Tuning a minibinder against a pentapeptide repeat protein

The target was a pentapeptide repeat-containing protein from Cohnella, or possibly one domain of it: MSARKQVPKLESPQIPEESLLREIRLQGFQPDDRYEKSLFRDGTIEECEAGKVSIEKSVFRNVAFSDTSLNGIELTDVRFEKCDLSNLDLSGAILHRVVFKDCKMLGLNLSDATVRNAVFDNNLADYANFRFADFKQAAFQDCSLNRSDFGYAKFKSFELVRNRLDQASFAGTELSGIDLSENEFNGLSVDAESLKGCIISREQAYIFANLFGLVVKE

The starting binder had 65 residues: SKRERIINRYLKQLAELAERVARFMEQYAAGEVSDREVRAFFADKASQLERITEKFIIQMEELDR

Modelled complex:
């Protein structure tokens, strides 16, 4: 049995034992709020607009966000588990050692984000917006990313493993060294000049022939 | 209501897209962009509009469940 390709080791969030975290009453954030060693769980944050929020060494579990914008949020050593981040505005966010696991992220906005040592694991992230995001040491595994937008993104040490990427966009994004072979898609939006060095499977090759106007017969 | 929130979010996204188009057209009028750049810009905005609209439709259909 051949070994399944695993995501390279990334730095994990450094969070105290959950019993040592202070549970926070779920209410809106204010601009420049700072939280550390906090537990946010089991509720909804609604109609919140706050810039420059900083959260570290903390956990969000079973939290939903509605009509919320946290533009420029800094997240360091943070874990989101079973949250609903759909349509949450995290544009311009700065992420250091963050995990999103088992989350709904339909239309999540991480445009212009700086992402370092992040793992997106088993998320529903269709239509998520990663335009202009800068990823270094990041991975998406077991995610649904159909129609997501990675336009004009930058990747270094970036992995995509076992994701659904049907009709995802990488327009304006360099794909050299990016391995797509363990992902599923019927088509992508890419620039032909950016594909040099992109790794694909034999079964995916016909999809790229179609991008160049070739008609592939079976 | 959830319906009103979904509609208002869609309308806000459309307004933001329209503002980007308007600002780009100012650059075009100032001679700052080529015809090739115009075509690329509008192709990109058409793609974004399609994605926004598809997401809106999905969310509205979920309310009918």
């Amino acid at each position: 049995m051949s070994a399944r390709k695993q995501v390279p080791k990334l730095e994990s969030p450094q969070i105290p034992e959950e019993s040592l975290l202070r549970e926070i009453r779920l209410q809106g954030f204010q601009p420049d709020d700072r939280y550390e060693k906090s537990l946010f769980r089991d509720g909804t944050i609604e109609e919140c607009e706050a810039g420059k929020v900083s959260i570290e060494k903390s956990v969000f579990r079973n939290v939903a966000f509605s009509d919320t914008s946290l533009n420029g949020i800094e997240l360091t050593d943070v874990r989101f588990e079973k949250c609903d981040l759909s349509n949450l505005d995290l544009s311009g966010a700065i992420l250091h050692r963050v995990v999103f696991k088992d989350c709904k992220m339909l239309g999540l906005n991480l445009s212009d984000a700086t992402v370092r040592n992040a793992v997106f694991d088993n998320n529903l992230a269709d239509y998520a917006n990663f335009r202009f995001a800068d990823f270094k040491q990041a991975a998406f595994q077991d995610c649904s990313l159909n129609r997501s937008d990675f336009g004009y993104a930058k990747f270094k040490s970036f992995e995509l493993v076992r994701n659904r990427l049907d009709q995802a966009s990488f327009a304006g994004t360099e794909l050299s060294g990016i391995d797509l072979s363990e992902n599923e898609f019927n088509g992508l939006s890419v620039d032909a000049e950016s594909l040099k060095g992109c790794i694909i499977s034999r079964e995916q090759a016909y999809i790229f022939a179609n991008l160049f106007g070739l008609v592939v017969k079976e | 209501s959830k319906r009103e929130r979904i509609i208002n979010r869609y309308l806000k996204q459309l307004a933001e897209l329209a503002e980007r188009v308007a600002r780009f057209m100012e650059q075009y009028a100032a001679g700052e962009v080529s015809d090739r750049e115009v075509r690329a810009f509008f192709a990109d905005k058409a793609s974004q509009l399609e994605r926004i609209t598809e997401k809106f439709i999905i969310q509205m259909e979920e309310l009918d469940r």

The site lay mostly on target loops, where acidic D67, polar N87, hydrophobic L106, aromatic Y127 and basic R131 and R147 made a chemically mixed surface. The binder's first helix reached D67 and N87, and its second helix supplied the rest of the starting interface.

Every structure and binding outcome here came from computation rather than experiment. Each mutant was built on the best design so far, called the template, and compared with it. All swaps refer to binder residues.

1. R9S/R51L/E54D changed both helices. R9 had formed a salt bridge with target D67 and touched N87, while R51 and E54 had engaged target Y127 and R147. Carrying these swaps, the binder was predicted to bind far worse than the template. It could not be placed reliably on the target, so the cause was unclear, though several polar contacts had been disturbed at once.

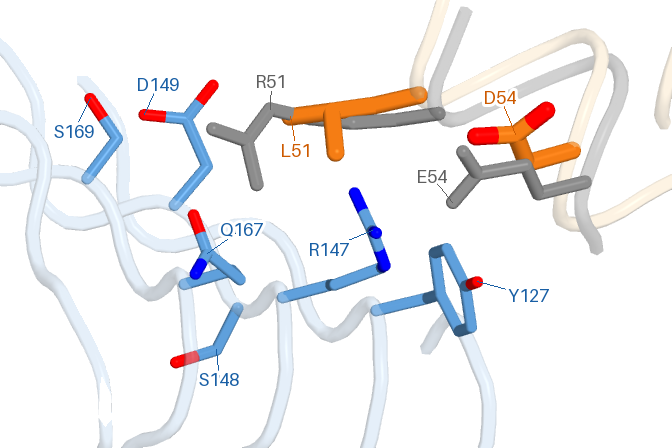
R51L and E54D near target Y127, R147 and Q167, with old side chains in gray, new ones in orange and target residues in blue. The close-ups each come from a single predicted structure, whose polar contacts are dashed; the discussion ignores those that don't recur across predictions.

2. E54P replaced a second-helix glutamate that had hydrogen-bonded to target Y127 and paired with the charge of target R147. The swap rendered the binder far less potent in the prediction. No dependable complex emerged. Proline cannot make either polar interaction, and it probably distorted the helix as well.

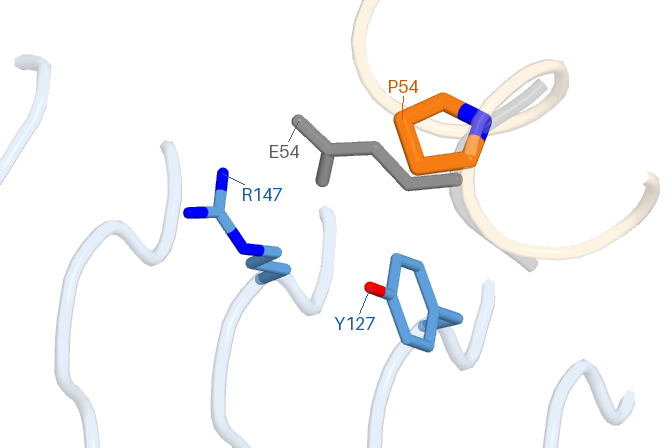
E54P beside target Y127 and R147.

3. R9S/E54Y/K55A altered R9, which had touched target D67 and N87, and the neighbours E54 and K55, which had both rested on target Y127. With these swaps, the binder was expected to bind much less readily. Its position on the target was uncertain, and no single swap could be blamed.

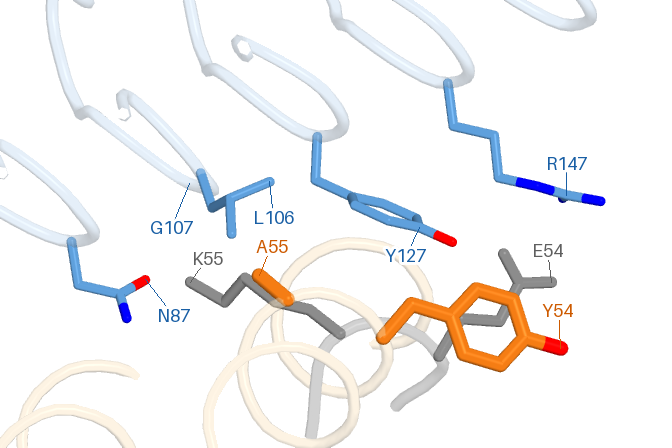
K55A and E54Y among target N87, L106, Y127 and R147.

4. K55I exchanged a lysine that had hydrogen-bonded to target N87 and lain against L106 and Y127. Carrying isoleucine, the binder was predicted to bind worse than the template. The model offered no trustworthy arrangement to inspect. Plausibly, a short, branched hydrocarbon could not replace lysine's reach and polar tip.

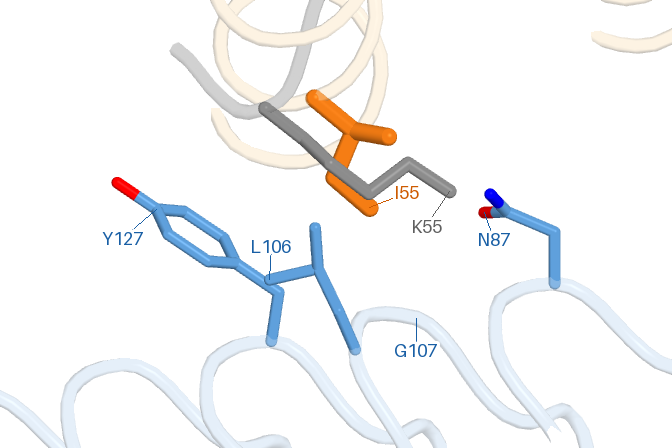
K55I facing target N87, L106, G107 and Y127.

5. K55Y exchanged the same lysine, next to target N87, L106 and Y127, for tyrosine. This made the binder far more potent in the prediction, and the mutant became the template. Y55 kept those contacts, added packing against target N87 and G107, and hydrogen-bonded to the backbone of L106. A broad ring with a hydroxyl probably suited this partly greasy, partly polar patch. Binder R51 also gained contact with target S169, while binder R9 and E50 lost their salt bridges and Q59 left target L106.

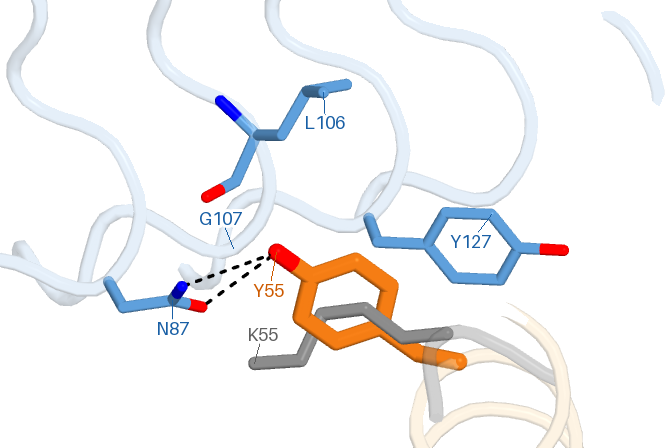
K55Y facing target N87, L106, G107 and Y127.

6. S1N/Q48R/I52Y changed Q48, which had leaned on target R131 from the second helix, and two residues with no lasting target contact. So altered, the binder was expected to bind much less readily. N1 and Y52 remained out of steady contact, and binder R51 lost its touch on target S169. R48 put a positive charge beside target R131, so repulsion was a plausible cause, though that swap was not isolated.

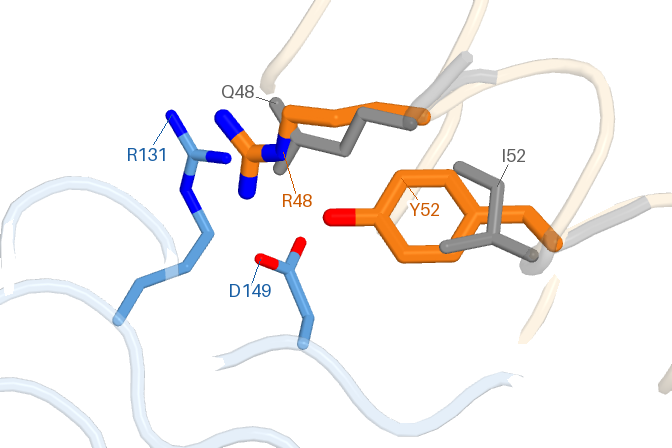
Q48R and I52Y with target R131 and D149.

7. Q48R/E50S/R51M reworked the middle of the second helix. Q48 had touched target R131, E50 had only grazed target R147, and R51 had hydrogen-bonded to the target backbone at R147 and Q167. Carrying the three swaps, the binder was predicted to bind far worse. R48 formed a salt bridge with target D149 but still crowded the positive R131, and M51 lay against target R147, D149 and S169. These contacts apparently did not make up for the charge conflict or the lost hydrogen bonds.

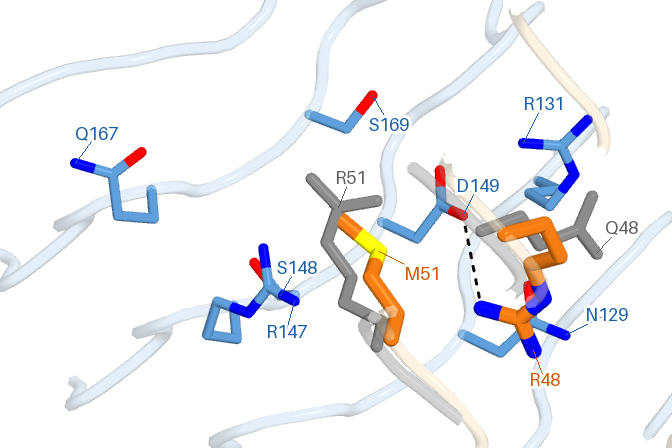
R51M and Q48R near target R131, R147, D149 and S169.

8. R5K replaced a first-helix arginine that had formed salt bridges with target E47 and D67. The swap left predicted potency about the same, and the template was kept. K5 made both bridges, suggesting that either positive side chain served here. Meanwhile, binder R51 traded its contacts with target Q167 and S169 for a salt bridge with D149.

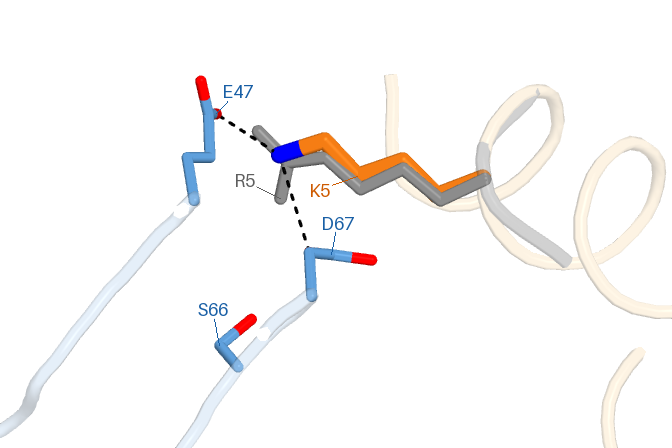
R5K beside target E47, S66 and D67.

9. R5K/Q48R/R51M changed the residues facing target E47 and D67, target R131, and the target backbone at R147 and Q167, respectively. With this combination, the binder was expected to bind much less readily. K5 kept its bridge to target E47, R48 again sat by target R131 and D149, and M51 touched only target D149. Since R5K alone had been neutral, suspicion fell on the other two swaps.

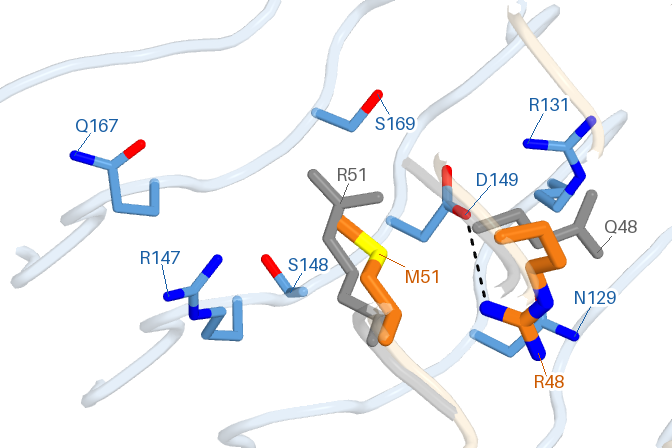
R51M and Q48R with target R131, R147, D149 and Q167.

10. E50Y/E54V/Y55K changed E50 and E54, both near target R147, and returned Y55, nestled against target N87, L106, G107 and Y127, to lysine. Carrying these, the binder was predicted to bind far worse than the template. No reliable binding geometry was found. Undoing the tyrosine probably contributed, although the other swaps may have added to the loss.

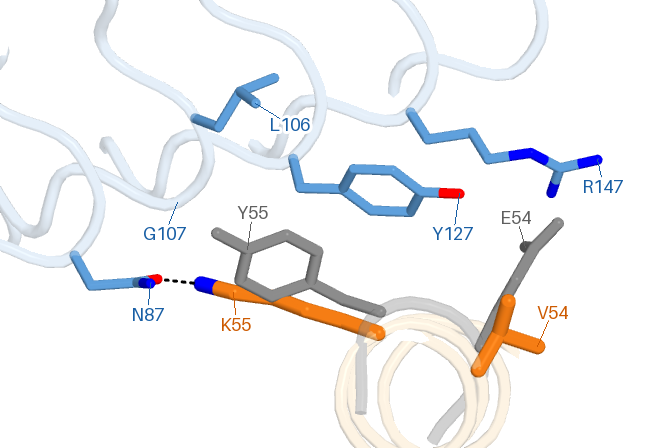
Y55K and E54V among target N87, L106, Y127 and R147.

11. R51M alone replaced the arginine that had bonded to the target backbone at R147 and Q167 and touched S169. It rendered the modelled binder far less potent. M51 settled against target Y127, R147 and D149 without hydrogen bonds. This suggested that the position needed a charged, hydrogen-donating tip, and that R51M could have been enough to sink mutants 7 and 9.

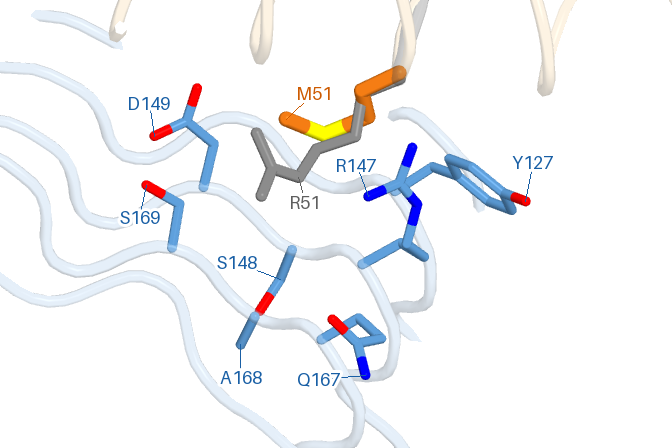
R51M near target Y127, R147, D149 and Q167.

12. R9Y/Q48L/E54H replaced residues that had touched target N87, target R131, and target Y127 and R147, respectively. Thus changed, the binder was expected to bind much less readily. Y9 gained a hydrogen bond to the backbone of target G107, other first-helix residues picked up polar contacts, and L48 stayed on target R131. H54 still bonded to target Y127 but made no salt bridge with R147, and binder I58 slipped off Y127. Those losses may have outweighed the gains.

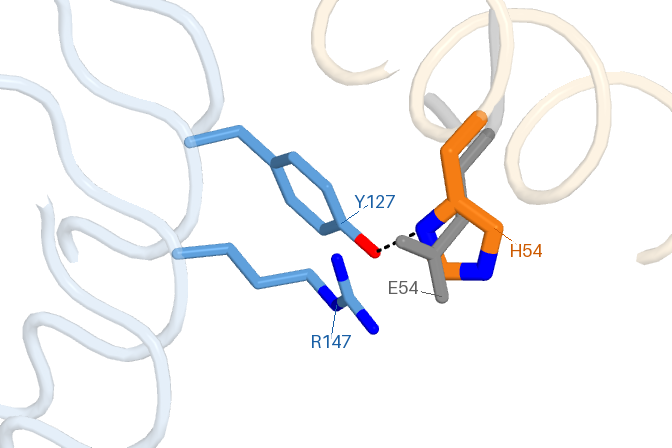
E54H beside target Y127 and R147.

13. S47A/R51K/E54Q made three conservative swaps. S47 had lacked a steady partner, R51 had bonded to the target backbone, and E54 had held target Y127 and R147. Carrying them, the binder was predicted to bind far worse. A47 made no lasting contact, K51 bonded to the target backbone at S148 and Q167, and Q54 hydrogen-bonded to target Y127 and R147. Hydrogen bonds alone seemed insufficient: glutamate's charge, arginine's broad tip or both may have mattered.

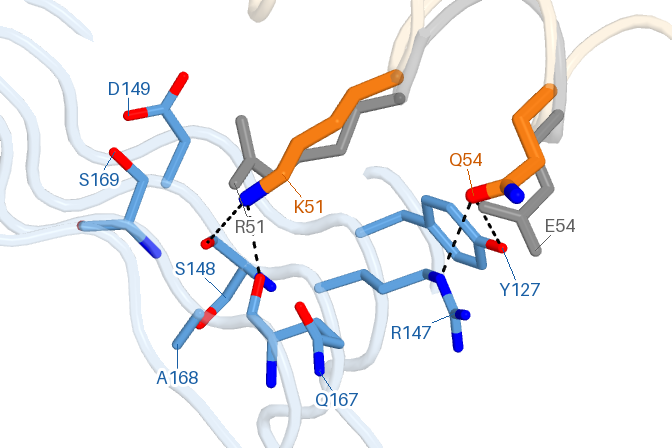
R51K and E54Q near target Y127, R147, S148 and Q167.

14. R5K/R36H/A40L combined the swap facing target E47 and D67 with two at second-helix positions that had made no steady contact. Together they rendered the binder more potent in the prediction, and all three joined Y55 in the template. H36 hydrogen-bonded to E193 on a target helix, L40 rested on target D191, and K5 kept its bridge to target E47. Binder R51 again shifted to pair with target D149. As R5K alone had changed little, the gain probably came from extending the interface through H36, L40 or both.

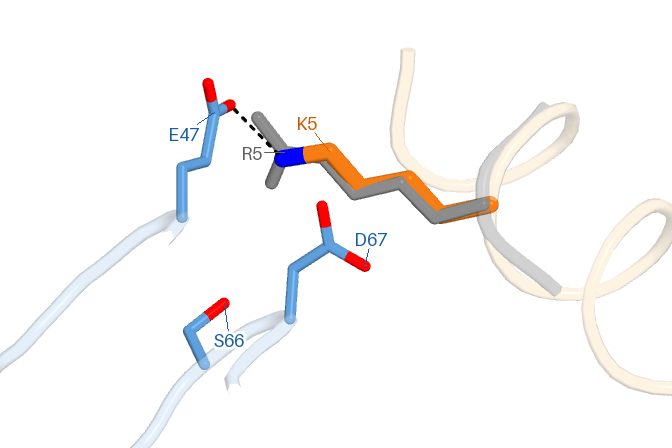
R5K with target E47, S66 and D67.

15. Q48Y put an aromatic ring in place of the glutamine that had leaned on target R131. With this swap, the binder was expected to bind much less readily. Y48 still touched R131, and binder D44 gained contact with target Y152, but binder R20, H36 and L40 parted from target F132, E193 and D191. The bulkier side chain may have tilted the binder away from that end of the site.

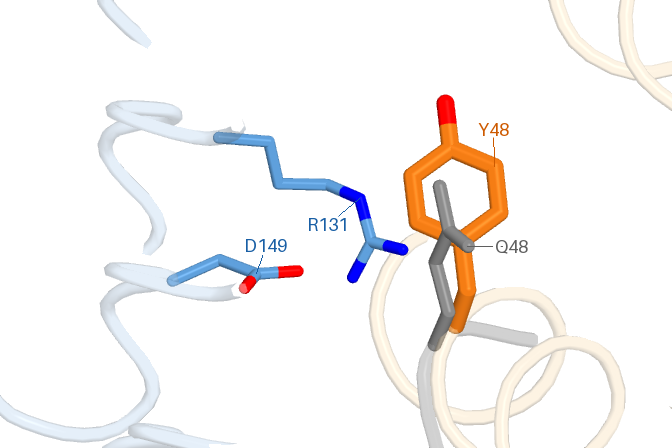
Q48Y beside target R131 and D149.

16. R9F/E54V/Q59M made three polar positions hydrophobic. R9 and Q59 had contacted target N87, and E54 had held target Y127 and R147. Carrying these swaps, the binder was predicted to bind worse than the template. F9 lay against target N87 and G107, V54 kept only packing with target Y127, and M59 merely brushed target N87. Binder K5 gained polar contacts, while L40 left target D191. The lost polar bonds at 54 and 59 were a possible cause.

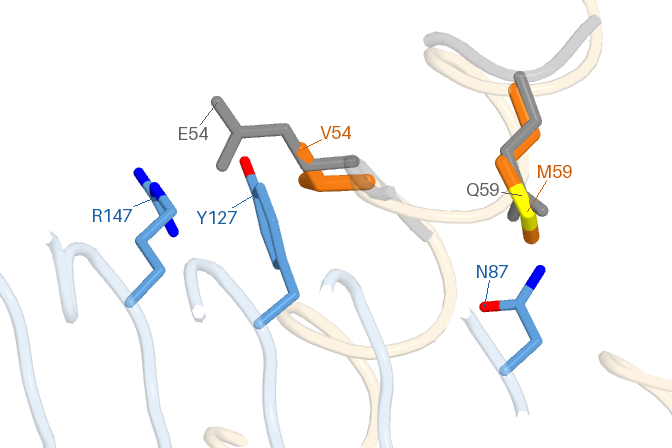
E54V and Q59M near target N87, Y127 and R147.

17. K5H/R20L/Y55D changed K5, paired with target E47, R20, resting on target F132, and Y55, in the patch around target L106. The swaps rendered the modelled binder far less potent. Its placement was too uncertain to read contacts from. A short, charged aspartate was unlikely to fill the tyrosine's space, but its effect could not be separated from the others.

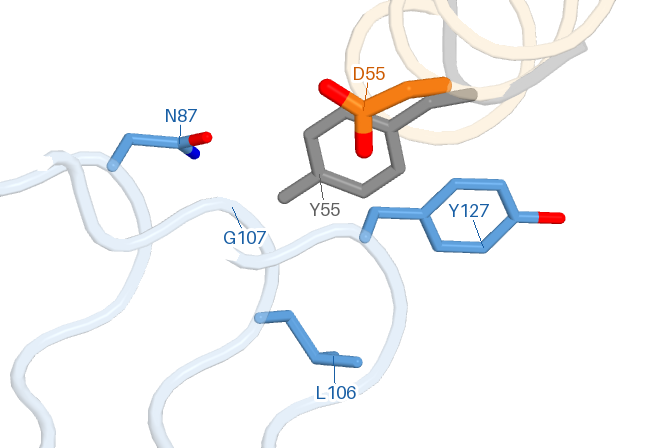
Y55D facing target N87, L106, G107 and Y127.

18. R51E reversed the charge of an arginine that had paired with target D149, touched R147 and sat near R131. With glutamate there, the binder was expected to bind much less readily. E51 touched target Y127 and brought its negative charge close to D149, while binder H36, L40 and D44 lost contact with target E193, D191 and A171. Despite the nearby target arginines, D149 appeared to set the preferred charge at this position.

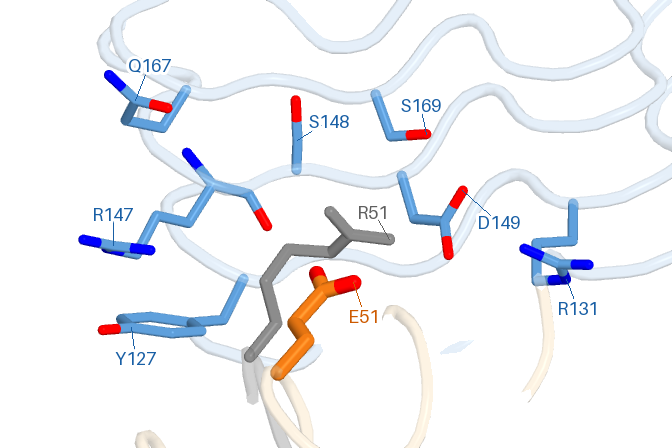
R51E among target Y127, R131, R147 and D149.

The best design was mutant 14, which carried R5K/R36H/A40L/K55Y and was predicted to bind far better than the start, with a confidently modelled interface: SKREKIINRYLKQLAELAERVARFMEQYAAGEVSDHEVRLFFADKASQLERITEYFIIQMEELDR

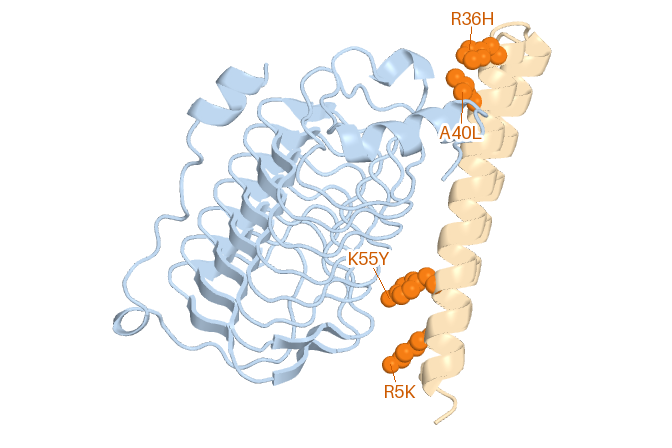
The final complex, with the target in pale blue, the binder in pale orange and the side chains changed by R5K/R36H/A40L/K55Y as orange spheres.

The predictions favored a binder anchored by positions 51, 54 and 55 of its second helix. At 55 they preferred tyrosine, which both covered and hydrogen-bonded to the patch around target N87 and L106. At 51 they preferred arginine, able to reach either the target backbone or D149. At 54, glutamate linked target Y127 and R147, and every mutant that replaced it fell behind, although only proline was tried alone.

Around that core, they favored a positive side chain at binder position 5, facing target E47 and D67, and a modest, neutral glutamine at 48 against target R131. Histidine at 36 and leucine at 40, tried only together, appeared to extend the grip toward target E193 and D191. The predictions argued against proline at 54, isoleucine at 55, a hydrophobic or acidic residue at 51, and a bulky ring or, less certainly, a positive charge at 48. Extra packing tended to help when the existing charge pairs at the core survived, and it did not rescue mutants that gave them up.